# Shaping a minibinder against ribosomal protein eS24

The target is small ribosomal subunit protein eS24 from Thermoproteaceae.

Target sequence: MSIPMPKLPEGIEAGKLVFKLLNIRENKVIGRKEVTAEAWHVGLPTPSRVQLREEIAKAMGVDVKQVYVVRVITEYGRHRSVIEAHVYDDPNVGERIEPLYIRLRNMPKEEAKKIREEMKKRKTEKKAAAKKQ

Starting binder: GKKEKIIKEFYEEMYESYEDYKENEKEYKKYFIENGYSKSSLKEYKKYYKEEFLEYLYEMYKEFLKKLKKL

The two are predicted to dock like this:
Amino acid sequence: MSIPMPKLPEGIEAGKLVFKLLNIRENKVIGRKEVTAEAWHVGLPTPSRVQLREEIAKAMGVDVKQVYVVRVITEYGRHRSVIEAHVYDDPNVGERIEPLYIRLRNMPKEEAKKIREEMKKRKTEKKAAAKKQ
Amino acid sequence: GKKEKIIKEFYEEMYESYEDYKENEKEYKKYFIENGYSKSSLKEYKKYYKEEFLEYLYEMYKEFLKKLKKL
């Protein structure tokens, strides 16, 4: 069934990224906030995780290093994305306990590729060293 | 072909994600011990972390299915 395109919500127009926080939940065990947000990108490509990381940091009034974008879900046919993110009180905590696959997706692809290559090299060297013992 | 490549990439990502999950588990346990968190706090975080990982696996599977349907 074909459904007509609904009118855009107030304040949303083509060619302009509009970002809004939807919900903030605090995880007191590890000192982080679990954030839900929306981004309207009518007439624009879906924003990158790096761009969304910056938008969340701006909206939360925190350093970008405190923010990790966990999920980006783009709604079919609406040019709207729902973002889930973690905002750590202390960025050093996030770098230690946020899953690696999330951390790598929150940086430019060239940087992530270099880190992946270094990790594979270290694992190979560790395996070889352990075998000789 | 394109279908075989998508399937191969999915399994590779699944394997890497599981390995990352196991390594991250070691790291957050070390962090909790180093900072003197209680055993109950570690148990609660472990449960939370597992639930987040299962959610991530499900989302990855849904993305995999979408790629197959586009063929």

Every structure and binding effect described here is a computed prediction, however plausible, and none has been measured.

## The binder's two helices

Round 1 tries E27R, reversing a charge on helix 1. The model cannot place the starting binder reliably on the target, so Glu27 has no known partners. The substitution is predicted to diminish binding. The variant is also unplaced, leaving no contacts to explain the result.

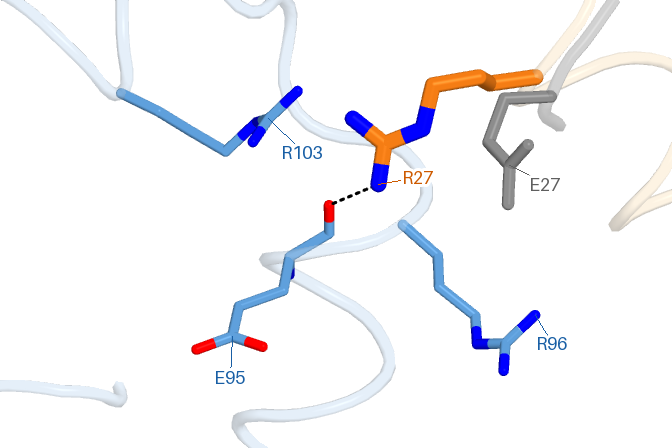
E27R near the target's Glu95, Arg96 and Arg103, with the old side chain gray, the new one orange and target residues blue. These views use one predicted model apiece and draw its polar contacts as dashes; the text follows the consensus of the predictions, so the two can differ.

Round 2 returns to the start with E27D+Y28I, shortening the acid and replacing its aromatic neighbor with a branched hydrocarbon. Neither old residue has dependable contacts. By the model, binding is about as likely as before, and the pose remains uncertain.

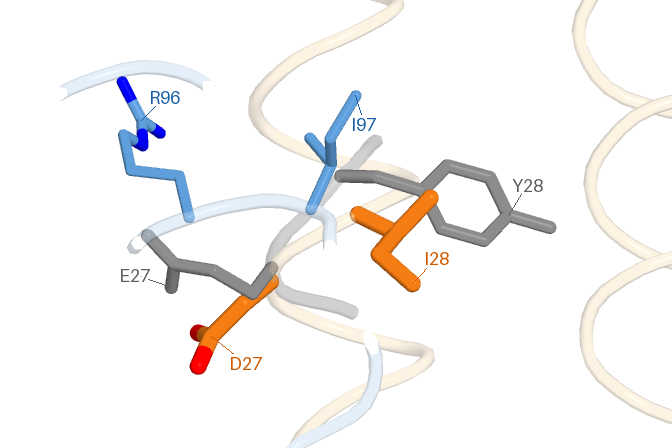
E27D+Y28I with the target's Arg96 and Ile97.

Round 3 moves to helix 2, where E55Q neutralizes a glutamate with no assignable partner. Predicted binding is essentially unchanged. Removing this charge does not settle the binder into place, and the start remains the incumbent, the best design so far.

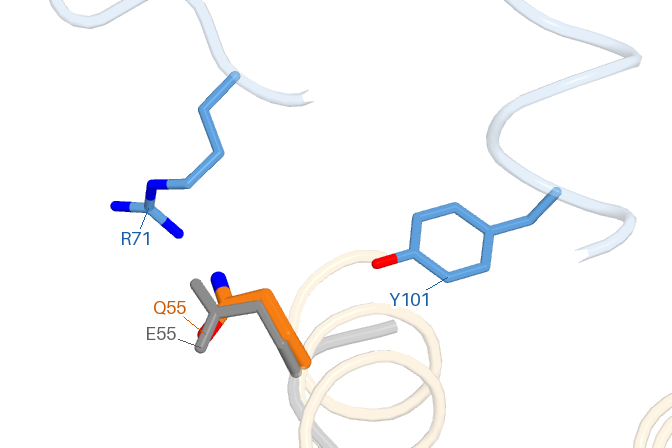
E55Q with the target's Arg71 and Tyr101.

In round 4, E13Q+E16F+N24Y removes two acids from helix 1 and adds two rings, again at positions with unknown contacts. This variant is less likely to bind, by the model. It has no trustworthy pose either, and the blame cannot be divided among the three substitutions.

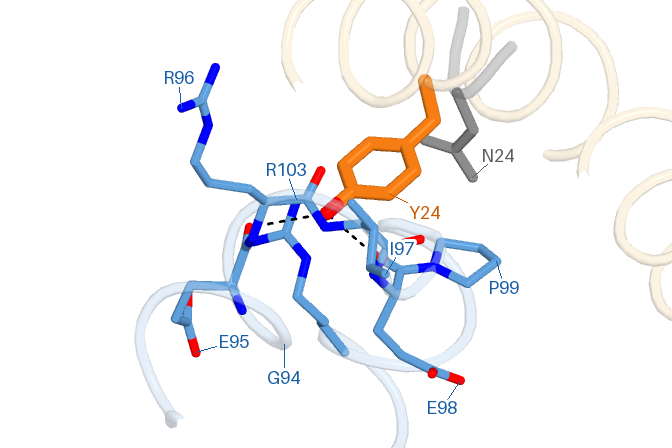
N24Y beside the target's Gly94 through Pro99 and Arg103.

## The middle and end of each helix

Round 5 tests Y45E on helix 2, swapping a tyrosine with no established contacts for an acid. The change is predicted to boost binding, and the binder now has a well-defined pose. Glu45 rests against the target's Ile30 and forms a salt bridge with its Arg32. Glutamate probably suits the spot because its short hydrocarbon stem can touch the isoleucine while its charged tip meets the arginine. Y45E becomes the incumbent.

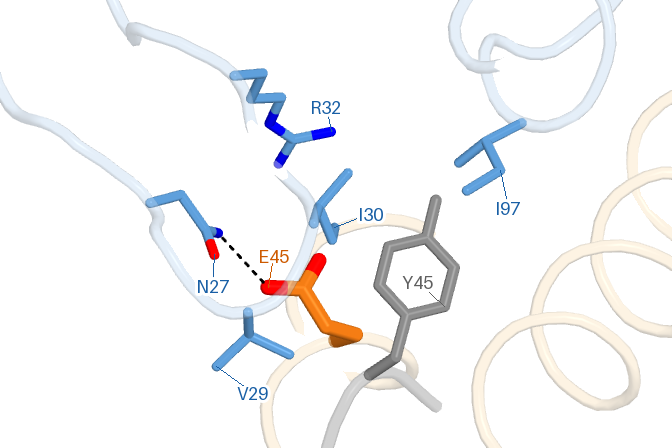
Y45E among the target's Asn27, Val29, Ile30, Arg32 and Ile97.

Round 6 lengthens an amide on helix 1 with N24Q. The binder's Asn24 hydrogen-bonds to the backbone of the target's Ile97 and touches Pro99. The model finds binding neither more nor less likely. Gln24 keeps the proline contact and bonds to the backbone of Leu100 instead, apparently an even trade. Asn24 stays.

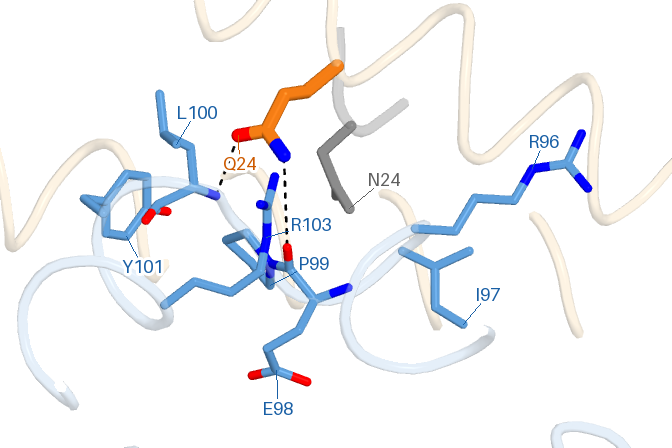
N24Q alongside the target's Arg96 through Tyr101 and Arg103.

Round 7 makes E63D late in helix 2, where Glu63 pairs with the target's Arg105. Predicted binding holds level. The shorter Asp63 has no lasting contact with the target, which suggests that this salt bridge contributes little. The incumbent stands.

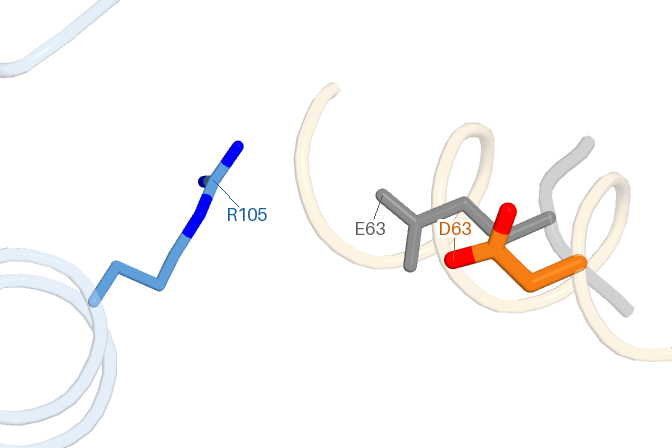
E63D with the target's Arg105.

Round 8 introduces two tryptophans, Y31W+E45W. Tyr31, on helix 1, lies against the target's Val93, Arg96 and Ile97 and hydrogen-bonds to the backbone of Ile30, while Glu45 holds Ile30 and Arg32. The pair is predicted to diminish binding sharply, and the model can no longer place the binder. Tryptophan lacks both the tyrosine hydroxyl and the glutamate charge, and its bulk may crowd this patch. Either substitution could be responsible.

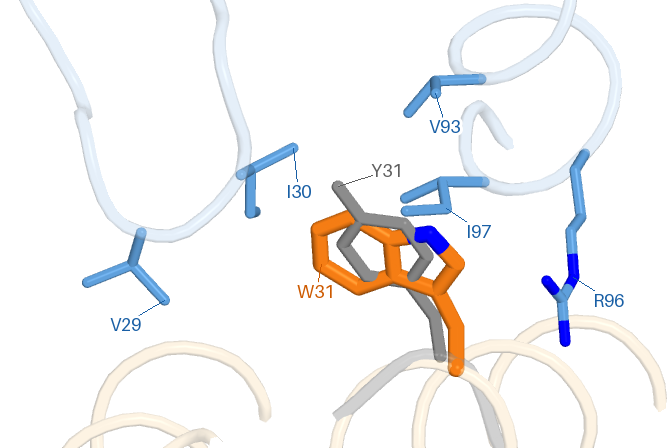
Y31W, overlaid on the earlier pose, with the target's Val29, Ile30, Val93, Arg96 and Ile97.

Round 9 combines N24Y+E45K, altering the amide that bonds to the target's Ile97 backbone and the acid that pairs with its Arg32. By the model, the result is far less likely to bind, and its pose is unresolved. Lys45 would put a positive charge beside the arginine, a plausible cause, although the ring at position 24 may also interfere.

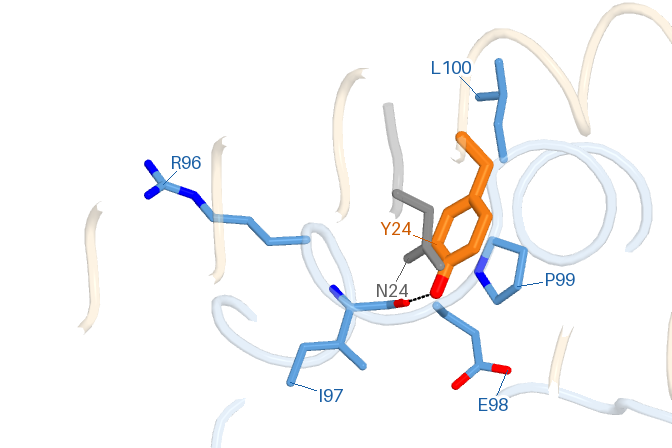
N24Y with the target's Arg96 through Leu100.

Round 10 brings E34F+E59D. Glu34 on the binder's helix 1 forms a salt bridge with the target's Arg96, and Glu59 on helix 2 pairs with Arg49 and Arg105. Predicted binding drops steeply, and no reliable pose survives. Phenylalanine cannot supply the first charge pair, and aspartate may be too short for the others, but the two effects are not separated.

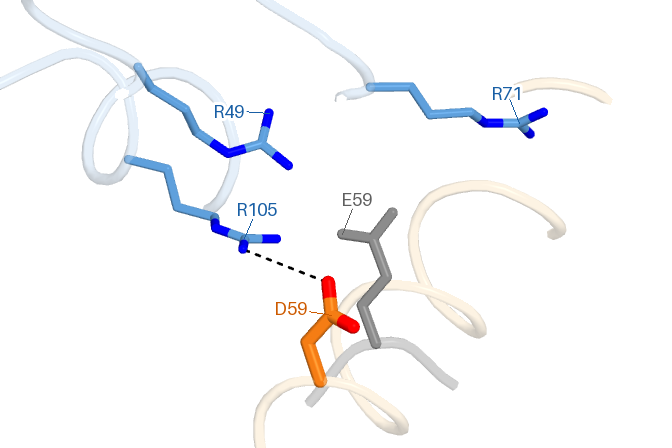
E59D with the target's Arg49, Arg71 and Arg105.

Round 11 is N24G+E45L+E63D. The old residues meet the target at Ile97 and Pro99, at Ile30 and Arg32, and at Arg105, respectively. Together the substitutions are predicted to diminish binding, and the placement becomes uncertain. E63D was harmless alone, so suspicion falls on the others: glycine drops the amide and tends to loosen a helix, while leucine cannot pair with arginine. Every variant that has given up Glu45 has lost the pose, though always with other changes present. The incumbent is still the Y45E design.

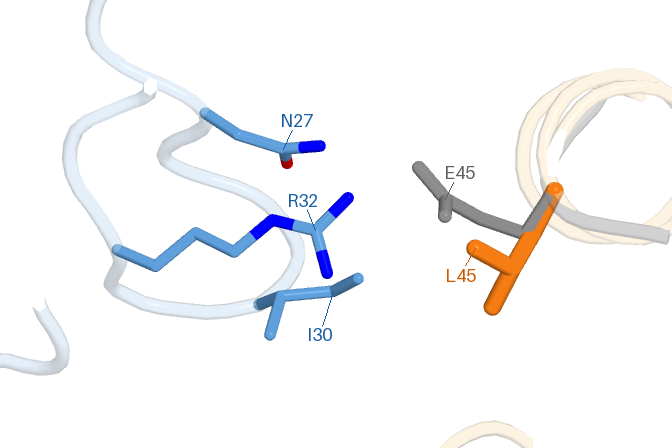
E45L, overlaid on the earlier pose, with the target's Asn27, Ile30 and Arg32.

## Facing the target's strands and its last helices

Round 12 removes a single hydroxyl from helix 2 with Y48F. Tyr48 touches the target's His86 and hydrogen-bonds to it. The variant is more likely to bind, by the model. Phe48 settles against Val70 and Arg71 on the target's strands, where a fully nonpolar ring may fit better than one whose hydroxyl needs a partner. Helix 1 contacts shift too, with the binder's Glu16 moving from the target's Arg116 to Lys120, so the benefit may not be purely local. Y48F is carried forward.

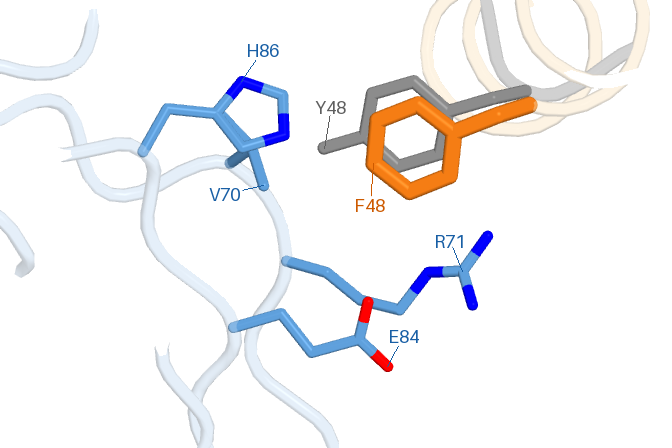
Y48F with the target's Val70, Arg71, Glu84 and His86.

Round 13 repeats N24Q in this new background, where Asn24 touches the target's Pro99 and Leu100 and bonds to the Leu100 backbone. This time the substitution is predicted to diminish binding. Gln24 bonds to the backbones of both Glu98 and Leu100, but the binder's Tyr49 loses a hydrogen bond to the target's Arg32, and its Phe48 slips from Arg71 toward His86. The longer side chain may nudge the whole binder, a cost that the earlier design seemed able to absorb. Asn24 is kept.

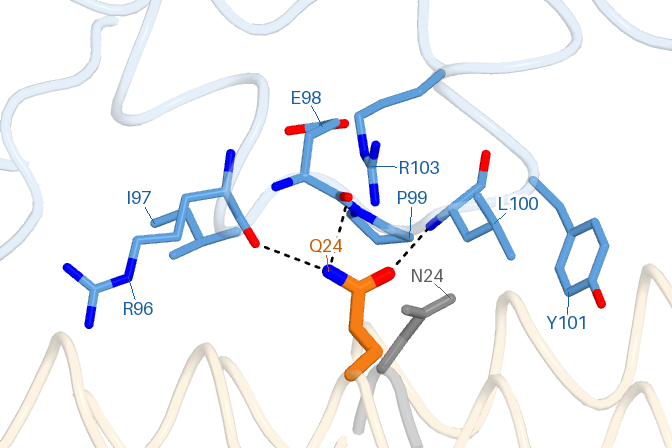
N24Q near the target's Arg96 through Tyr101 and Arg103.

Round 14 tries E16F alone. Glu16, on helix 1, leans on the target's Lys120 and forms a salt bridge with it. The substitution leaves predicted binding about where it was. Phe16 lies along Lys120 and Lys123, while the binder's Glu13 takes over the bridge to Lys120 and its Glu19 pairs with Lys123 and Lys127. Neighboring acids appear to cover for the missing one. The incumbent retains Glu16.

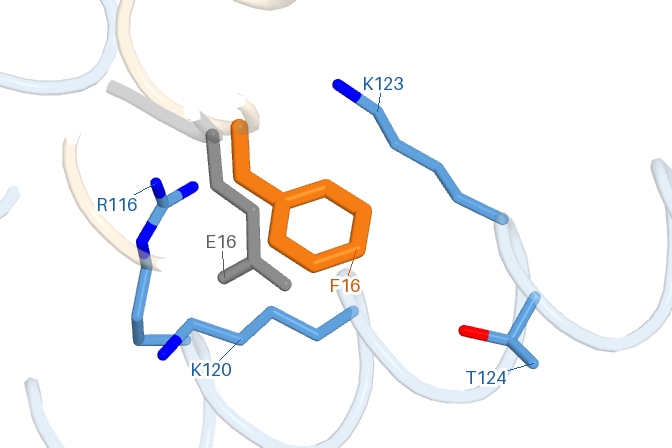
E16F with the target's Arg116, Lys120, Lys123 and Thr124.

## Around the target's Ile97 and Val29

Round 15 pairs Y28N+M60L. Tyr28 on helix 1 rests on the target's Ile97, whereas Met60 on helix 2 makes no persistent contact with the target. The model predicts a boost in binding. Asn28 still touches Ile97 and adds a hydrogen bond to its backbone, and the binder's Glu16 regains the target's Arg116. A small amide seems well matched to this exposed backbone. Leu60 stays off the interface but could help the binder's own fold, so neither substitution gets sole credit. Both join the incumbent.

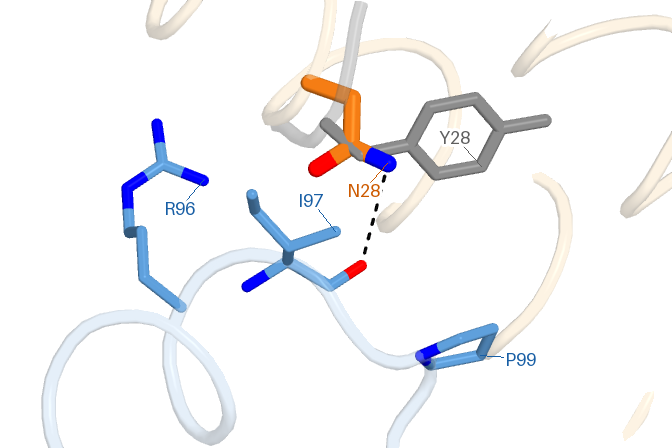
Y28N with the target's Arg96, Ile97 and Pro99.

Round 16 makes Y49T on helix 2. Tyr49 hydrogen-bonds to the target's His86 and Glu98, and its ring contacts Glu98, Pro99 and Ile102. The variant is much less likely to bind, by the model, and has no dependable pose. Threonine has a hydroxyl too, but probably cannot reach those partners or fill the space the ring leaves. Tyr49 remains.

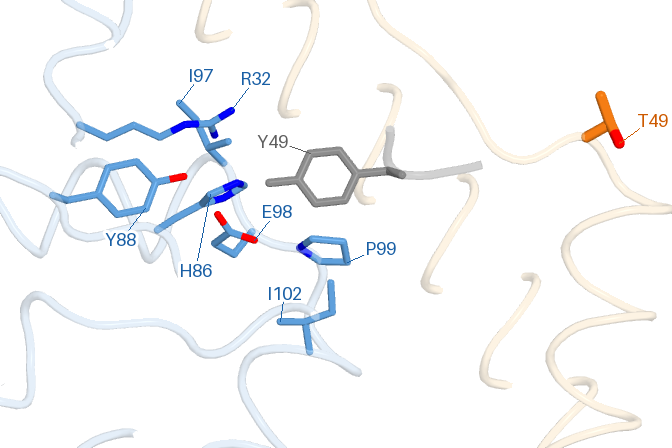
Y49T, overlaid on the earlier pose, with the target's Arg32, His86, Tyr88, Ile97, Glu98, Pro99 and Ile102.

Round 17 tests S17A+E25Q+Y37L. On helix 1, Ser17 touches the target's Tyr101 and Glu25 has no regular partner. Tyr37, in the loop between the helices, contacts the target's Val29 and bonds to its backbone. The trio is predicted to boost binding. Ala17 only grazes Tyr101, Gln25 stays clear of the target, and Leu37 keeps the Val29 contact without the hydrogen bond.

Those local changes hardly explain the gain, but the binder may sit better overall. Its Glu27 and Glu34 gain contacts with the target's Arg96, its Tyr31 reaches Val93, and its Glu45 is no longer close to the like-charged Glu34 of the target. All three substitutions are kept, with their individual shares unknown.

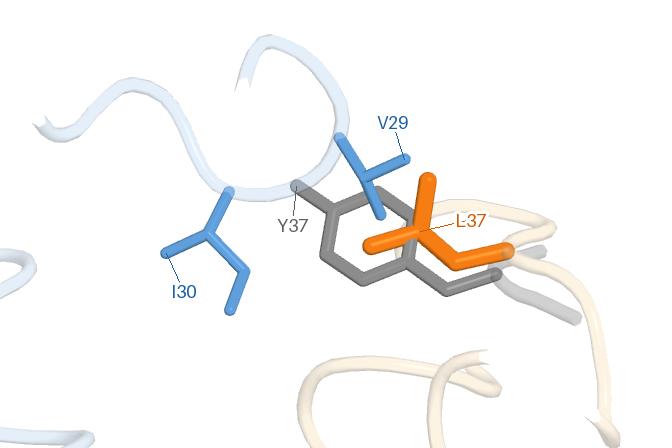
Y37L with the target's Val29 and Ile30.

## The assembled interface

The best design carries S17A+E25Q+Y28N+Y37L+Y45E+Y48F+M60L. By the model, it is far more likely to bind than the start, and its interface is confidently placed.

Final binder: GKKEKIIKEFYEEMYEAYEDYKENQKENKKYFIENGLSKSSLKEEKKFYKEEFLEYLYELYKEFLKKLKKL

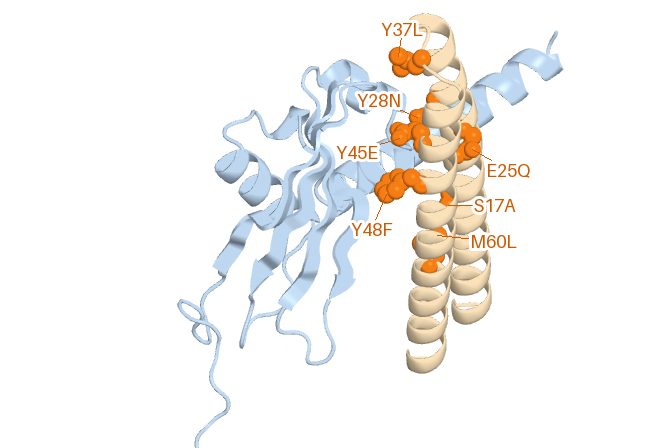
The final complex, with the target pale blue, the binder pale orange and side chains that differ from the start as orange spheres.

The predictions favor a binder with a nonpolar and aromatic center bordered by acids. The clearest requirements are on helix 2. Position 45 favors glutamate, meeting the target's Ile30 and Arg32. Position 49 favors a tyrosine that lies over the target's Ile97 to Pro99 and Ile102 while hydrogen-bonding to Arg32, His86 and Glu98. Next door, position 48 does better with phenylalanine, against the target's Val70 and His86.

On helix 1, the favored design offers short amides, Asn24 and Asn28, to the target's Ile97 backbone, with Tyr31 covering the target's Val93, Arg96 and Ile97. The binder's Phe32 and Leu37 meet the target's Ile30 and Val29, and its Phe53 and Tyr56 meet Tyr101. Around the rim, the binder's Glu27 and Glu34 pair with the target's Arg96, Glu55 with Arg71, Glu59 with Arg105, and Glu16 and Asp20 with Arg116. Many of these roles rest on modelled contacts or combined substitutions alone, and positions 16 and 63 each tolerate a change.

The predictions argue against shrinking Tyr49, lengthening Asn24, or replacing Glu45 with a bulky, nonpolar or positive residue. They also caution against altering Glu34 and Glu59 together, which disturbs the pairing with the target's arginines on both helices at once.